Side-chain substitutions in a minibinder against TusD

The starting design is a 72-residue minibinder that rests its second helix and third strand against the sulfurtransferase TusD. All structures and binding effects here are predicted by a model, and none is an experimental result.

Target sequence: MSSLSYCLLVTGPAYGTQQASSAYQFAQALITMGHKLNTVFFYREGVYNGNQLTSPASDEFDLVSAWQMMATEHRFSMHICIAAALRRGVIDAQQASELNLPVANLAEGFELSGLGTLAEAMLICDRVVQF

Starting binder: RNIYKDMKRQFPDIPVTSTRDGDVYTLRIKAKTRQRVEDFLDAFLESNLDDITFLEISKDKYNHTIIYRFIN

Predicted structure:
Amino acid sequence: MSSLSYCLLVTGPAYGTQQASSAYQFAQALITMGHKLNTVFFYREGVYNGNQLTSPASDEFDLVSAWQMMATEHRFSMHICIAAALRRGVIDAQQASELNLPVANLAEGFELSGLGTLAEAMLICDRVVQF
Amino acid sequence: RNIYKDMKRQFPDIPVTSTRDGDVYTLRIKAKTRQRVEDFLDAFLESNLDDITFLEISKDKYNHTIIYRFIN
């Protein structure tokens, strides 16, 4: 079986819908099948997957942490659309400083990026799949 | 609504063809530069993402074509 490279486009938040959890399960499955996950790109409400100020109940799956662990183990990039993130209050240290905001809440392992990153992944990868 | 017609109107310089199989639509585009790929992608997402329930993007390397498959 030939190994394919994938990019995932995640548009749903970590909680409240099944979009992001479905993307996470798909990522696990494709890696288990021997494919390569290159990038997960978070757009619109998907930006909330990178909010480190998320505190799920003790019996809930901690999807933000799960993304961080999987990306570390399987060495894929996690990018969040910067315009969508800033509009929704997901902010890294650089943007907090530039915007004179008191705190940054981007979880480690996620990077704010422009749509150029998604476009490059589309050109490099064999597949882009949206959730 | 006609996503093909709208995208072709916005990008008359980009060759685009469309086919349909049941509820699945397929657009095949031959954007020549990375910038035009990004422009098409941005316009497609901005105008249509809330109105579709599925999107897959792939490449046809034999025809130098980027393929958008979606359910409208």

Residues numbered above 100 belong to TusD; the others are the binder's unless marked otherwise. The helix lies across Leu115, Leu118, Ala119, Met122 and Leu123, flanked by salt bridges from Arg34 to Glu120 and from Asp50 to TusD's Arg44. The strand pairs its backbone with Val128 and Gln130. Each trial alters the best design so far, called the parent.

1. What does S58K do on the pairing strand? It comes out behind in the prediction. Ser58 only grazes Asp126 and Arg127. Lysine might be repelled by that arginine, but the variant has no reliable pose to confirm this.

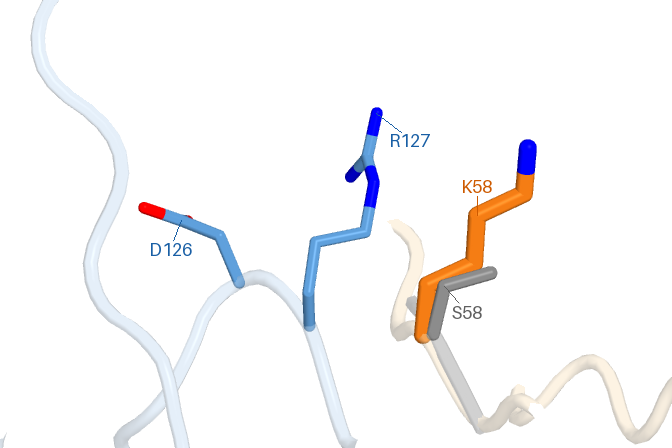
S58K near Asp126 and Arg127, with the old side chain gray, the new one orange and target residues blue. Each close-up shows one of several predicted models, with close polar atoms joined by dashes; the text follows the consensus of the predictions, so the two can differ.

2. Does side-chain length matter in E56D? The substitution is computed to be unfavorable. Glu56 lies against Arg127 and forms a salt bridge with it. Aspartate keeps the charge with less reach, which may fit less well, though its placement is uncertain.

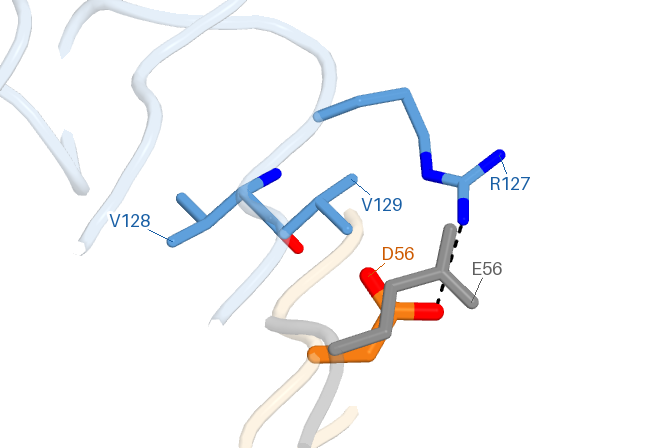
E56D with target Arg127, Val128 and Val129.

3. How does V37A fare on the helix? It falls behind the parent in the prediction. Val37 rests on Leu123, and alanine probably leaves that leucine less covered in this parent; no dependable pose emerges.

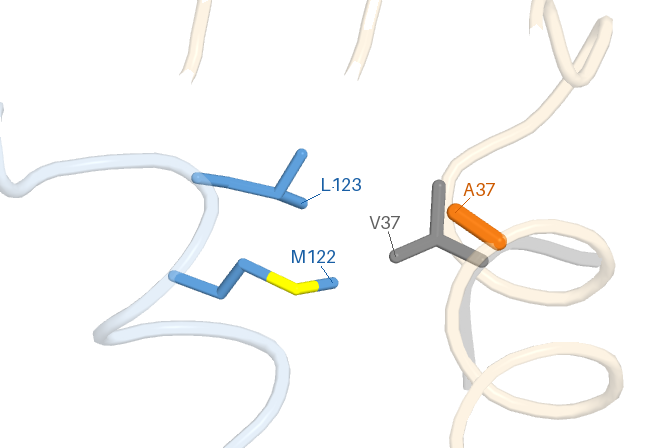
V37A overlaid on the parent's pose, near Met122 and Leu123.

4. What about E38N+L41P+I66V? This set is computed to be strongly unfavorable. In the parent, Glu38 hydrogen-bonds to the Gly116 backbone, Leu41 meets Leu118, Ala119 and Met122, and Ile66 also touches Met122. Proline may disrupt the helix, but three substitutions and an unresolved pose leave the cause open.

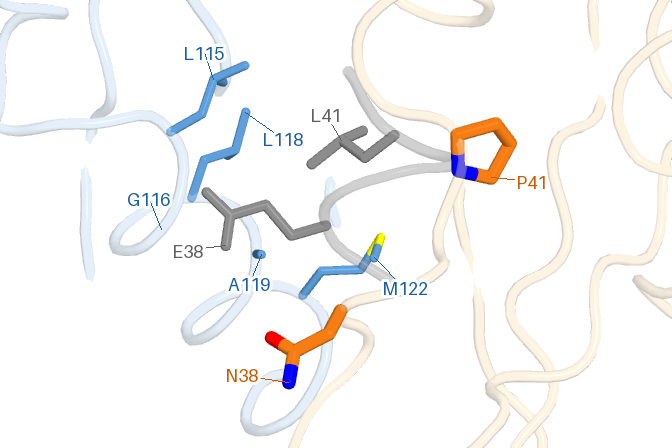
L41P+E38N overlaid on the parent's pose, near Leu115, Gly116, Leu118, Ala119 and Met122.

5. Where does R34S+L45Y+L55Y land? Behind the parent in the prediction, with no trustworthy pose. Serine cannot keep Arg34's salt bridge to Glu120, and tyrosines may crowd the places where Leu45 meets TusD's Tyr43 and Leu55 meets Gln130.

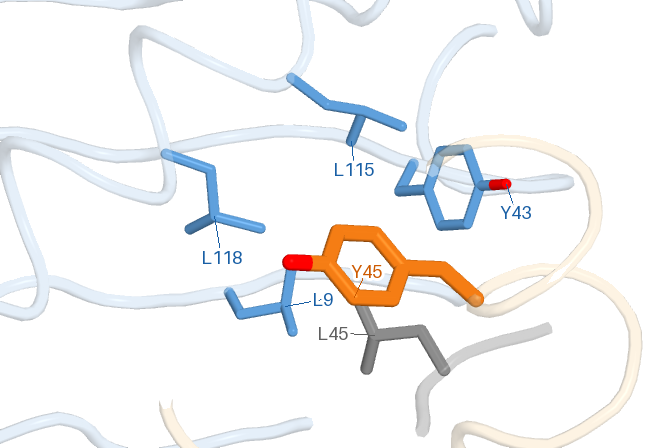
L45Y with target Leu9, Tyr43, Leu115 and Leu118.

6. What follows from E46Y+I66A+Y68L? The combination is computed to be unfavorable. Glu46 only brushes TusD's Tyr43 and Arg44, while Ile66 and, faintly, Tyr68 touch Met122. Shrinking those two may loosen the packing there, although the new arrangement is uncertain.

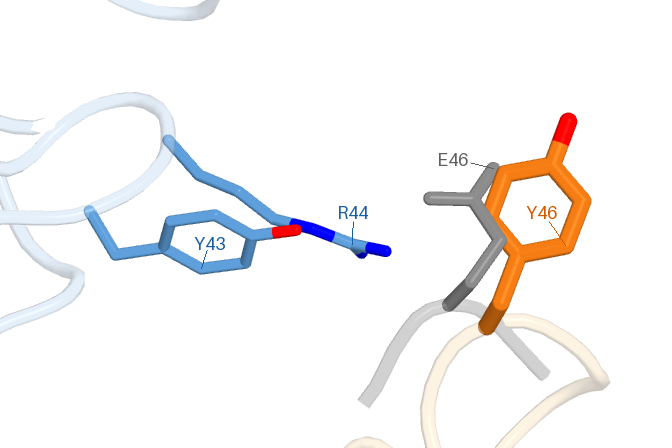
E46Y overlaid on the parent's pose, near target Tyr43 and Arg44.

7. How does E38Y+S58I+K59R compare? It comes out far ahead in the prediction and becomes the parent. Tyr38 keeps the hydrogen bond to Gly116 and extends its packing from Ala119 to Glu120 and Leu123, while Ile58 settles against Arg127. Where Lys59 bonded to the Leu123 backbone, Arg59 bonds to those of Ile124 and Cys125, adding backbone pairing and a salt bridge with Asp126. Arginine's several hydrogen-bond donors plausibly suit the carbonyls at this target helix's end, though the three substitutions cannot be separated. Arg34 loses its salt bridge.

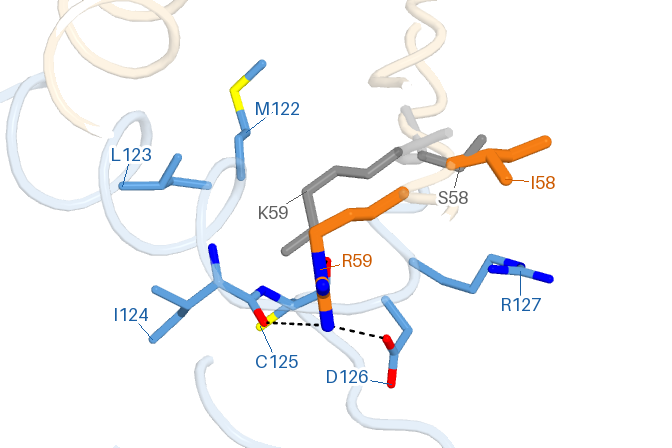
K59R+S58I beside the target stretch from Met122 to Arg127.

8. What does V16I do, over on the first strand? It is computed to be strongly favorable and is carried forward. Neither side chain holds a steady contact with TusD. Elsewhere, Arg34 regains Glu120 and touches Leu123, while Tyr38 gains Leu115 but loses its Gly116 hydrogen bond. The extra carbon may adjust the binder's own packing; the contacts alone do not explain the result.

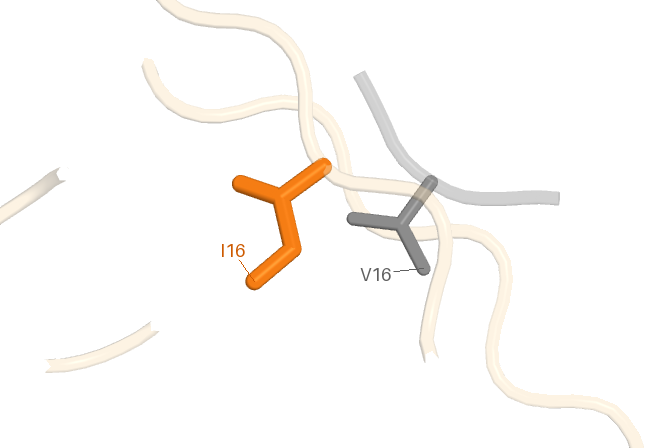
V16I, with no target residue near enough to draw.

9. And L45V+D50L+I57V? The variant comes out behind in the prediction, and its pose shifts. Position 45 moves from TusD's Tyr43 and Arg44 to Leu115, Leu118 and Met122, while Val57 keeps isoleucine's contacts. Leu50 lies against TusD's Tyr43 and Arg44 but cannot replace Asp50's salt bridge. Arg34's bridge also goes, so lost charge pairing may contribute.

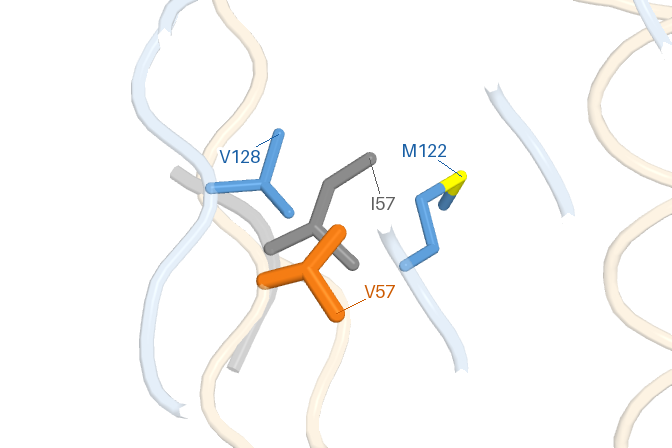
I57V with target Met122 and Val128.

10. How does the strand respond to E56L+I58M+R59K? The prediction puts this variant far behind. Met58 gains packing on Arg127, but Leu56 forfeits the salt bridge to it. Lys59 keeps backbone pairing with Asp126 yet loses that salt bridge and the hydrogen bonds to Leu123 and Cys125. The pose shifts, perhaps because this polar network thins.

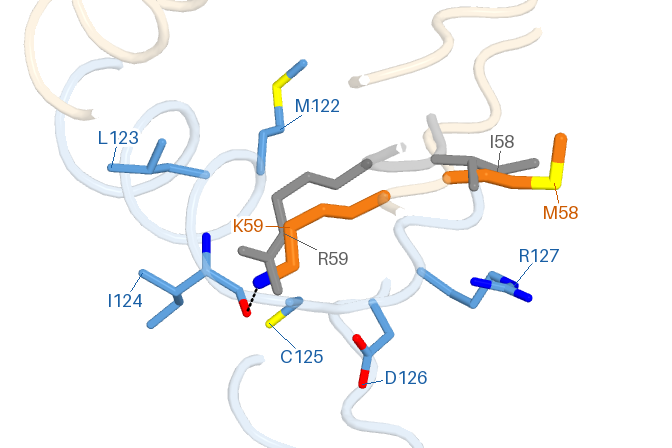
R59K+I58M beside target residues Met122 through Arg127.

11. What happens with D42E+L49F+F54V? The set is computed to be strongly unfavorable. Glu42 leaves Leu115, which Asp42 touched; Phe49 reaches that leucine but gives up Gln130; and Val54 preserves the backbone bond to Gln130. The binder shifts and Arg34's salt bridge breaks, with no single substitution clearly responsible.

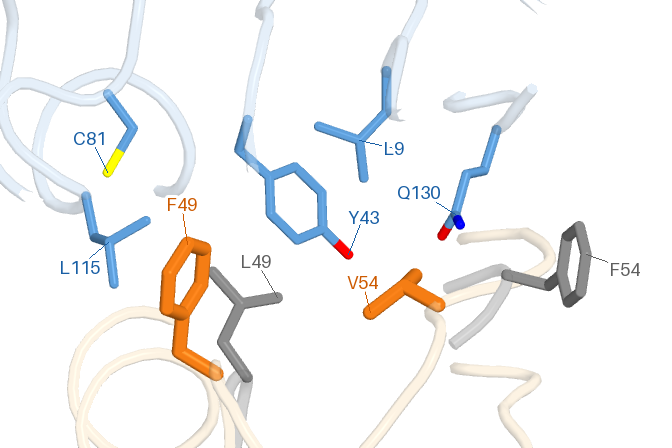
L49F+F54V near target Tyr43, Leu115 and Gln130, with the parent overlaid on the new pose.

12. Where does V37A+D42L+F54I stand? It comes out ahead in the prediction and is the new parent. Leu42 offers Leu115 a nonpolar partner in place of a charge, and Ile54 adds packing to its backbone bond with Gln130. Ala37 nearly lets go of Leu123, but Tyr38 and Leu41 now cover it. That may explain why V37A, unfavorable alone in the starting design, is tolerated here.

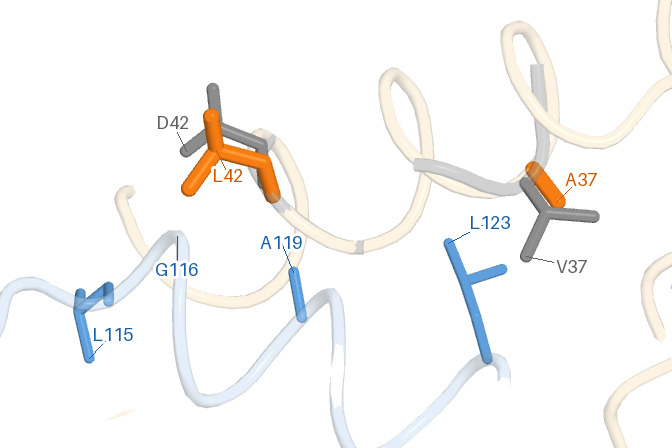
D42L+V37A near Leu115, Gly116, Ala119 and Leu123, with the parent overlaid on the new pose.

13. What of L49F+D50P+I52R, where helix leads into strand? It ends up far behind in the prediction. Phe49 spreads from TusD's Tyr43 to its Leu9, Arg44 and Gln130, but Pro50 loses Asp50's hydrogen bond to that tyrosine. Ile52 grazed Gln130, whereas Arg52 finds no steady partner. Ile54 also releases Gln130, suggesting a distorted junction.

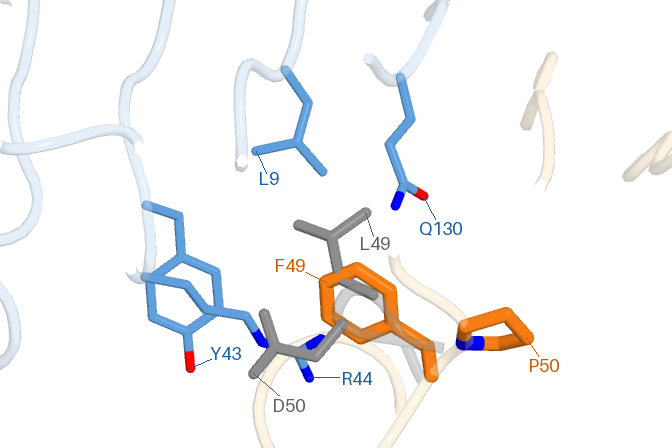
L49F+D50P near target Leu9, Tyr43, Arg44 and Gln130, with the parent overlaid on the new pose.

14. Which way does L42F+I52S+I54Q go? It is computed to be markedly unfavorable. Phe42 extends beyond Leu115 to Gly116 and Ala119, but Ser52 makes no lasting contact and Gln54 cedes Gln130 to its neighbors. Glu56 loses its salt bridge too. Replacing two isoleucines with polar residues may unsettle the strand.

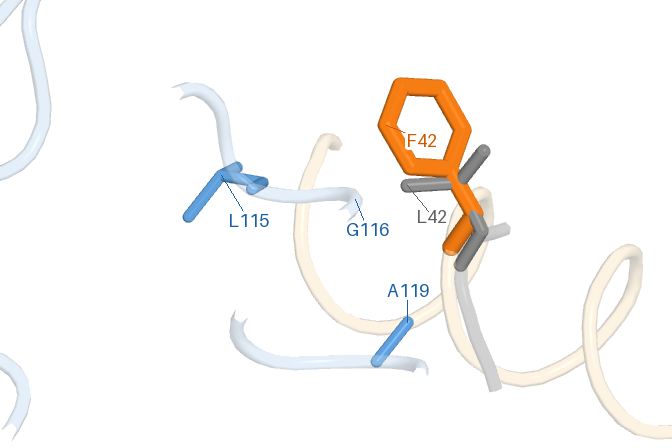
L42F with target Leu115, Gly116 and Ala119.

15. How about E56D+I58V+H64R? The variant comes out behind in the prediction. Asp56 still bridges to Arg127, but Val58 scarcely reaches it. Arg64 bonds to the Leu123 backbone, where His64 used that of Met122, and Arg59 loses its own bond to Leu123. The two arginines may be competing.

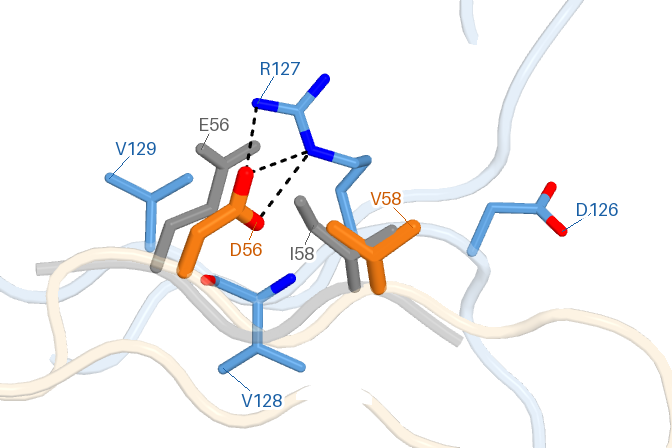
E56D+I58V beside target residues Asp126 through Val129.

16. What comes of Q10R+T53V+F70L? The prediction is about level, so the parent stays. Positions 10 and 70 have no steady target contact before or after, and position 53 only skims Gln130 either way.

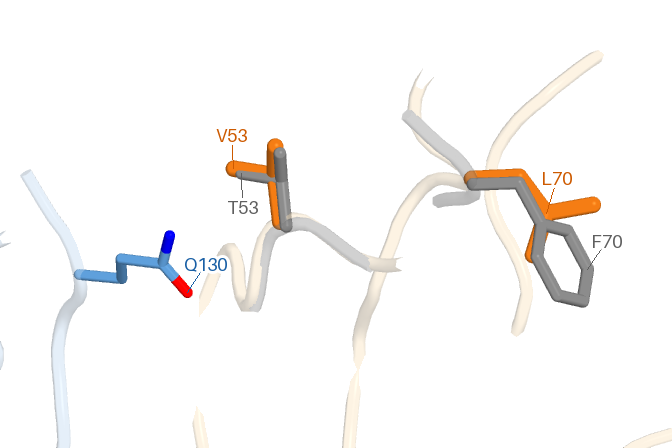
T53V+F70L with target Gln130.

The best design is that of trial 12, carrying V16I+V37A+E38Y+D42L+F54I+S58I+K59R. It comes out far ahead of the start in the prediction, with a confidently modelled interface.

Final binder: RNIYKDMKRQFPDIPITSTRDGDVYTLRIKAKTRQRAYDFLLAFLESNLDDITILEIIRDKYNHTIIYRFIN

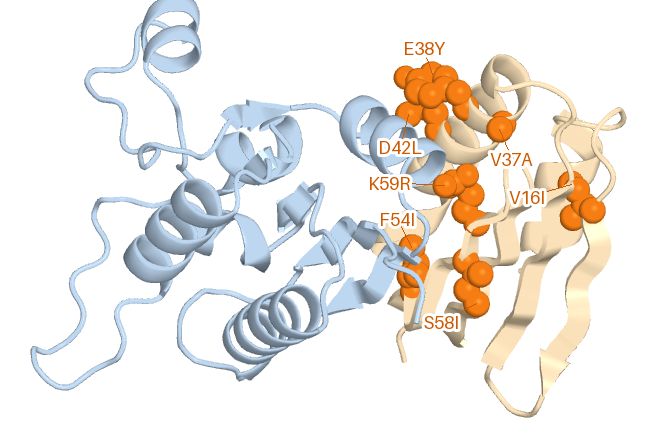
The final complex, with TusD pale blue, the binder pale orange and side chains that differ from the start as orange spheres.

So what does TusD want from a binder? The predictions favor a largely nonpolar helix face, with Tyr38, Leu41, Leu42 and Leu45 covering the surface from Leu115 to Leu123. At its ends, Arg34 pairs with Glu120, and Leu49 and Asp50 meet TusD's Tyr43. Along the strand they favor isoleucines at 54, 57 and 58, glutamate at 56 for Arg127, and arginine at 59 for Asp126 and the nearby backbone. Away from the interface, they prefer isoleucine to valine at 16.

They disfavor lysine at 58 and aspartate at 56. On the less direct evidence of combined substitutions, they also argue against proline in the helix, phenylalanine at 42 or 49, and polar residues at 52 and 54.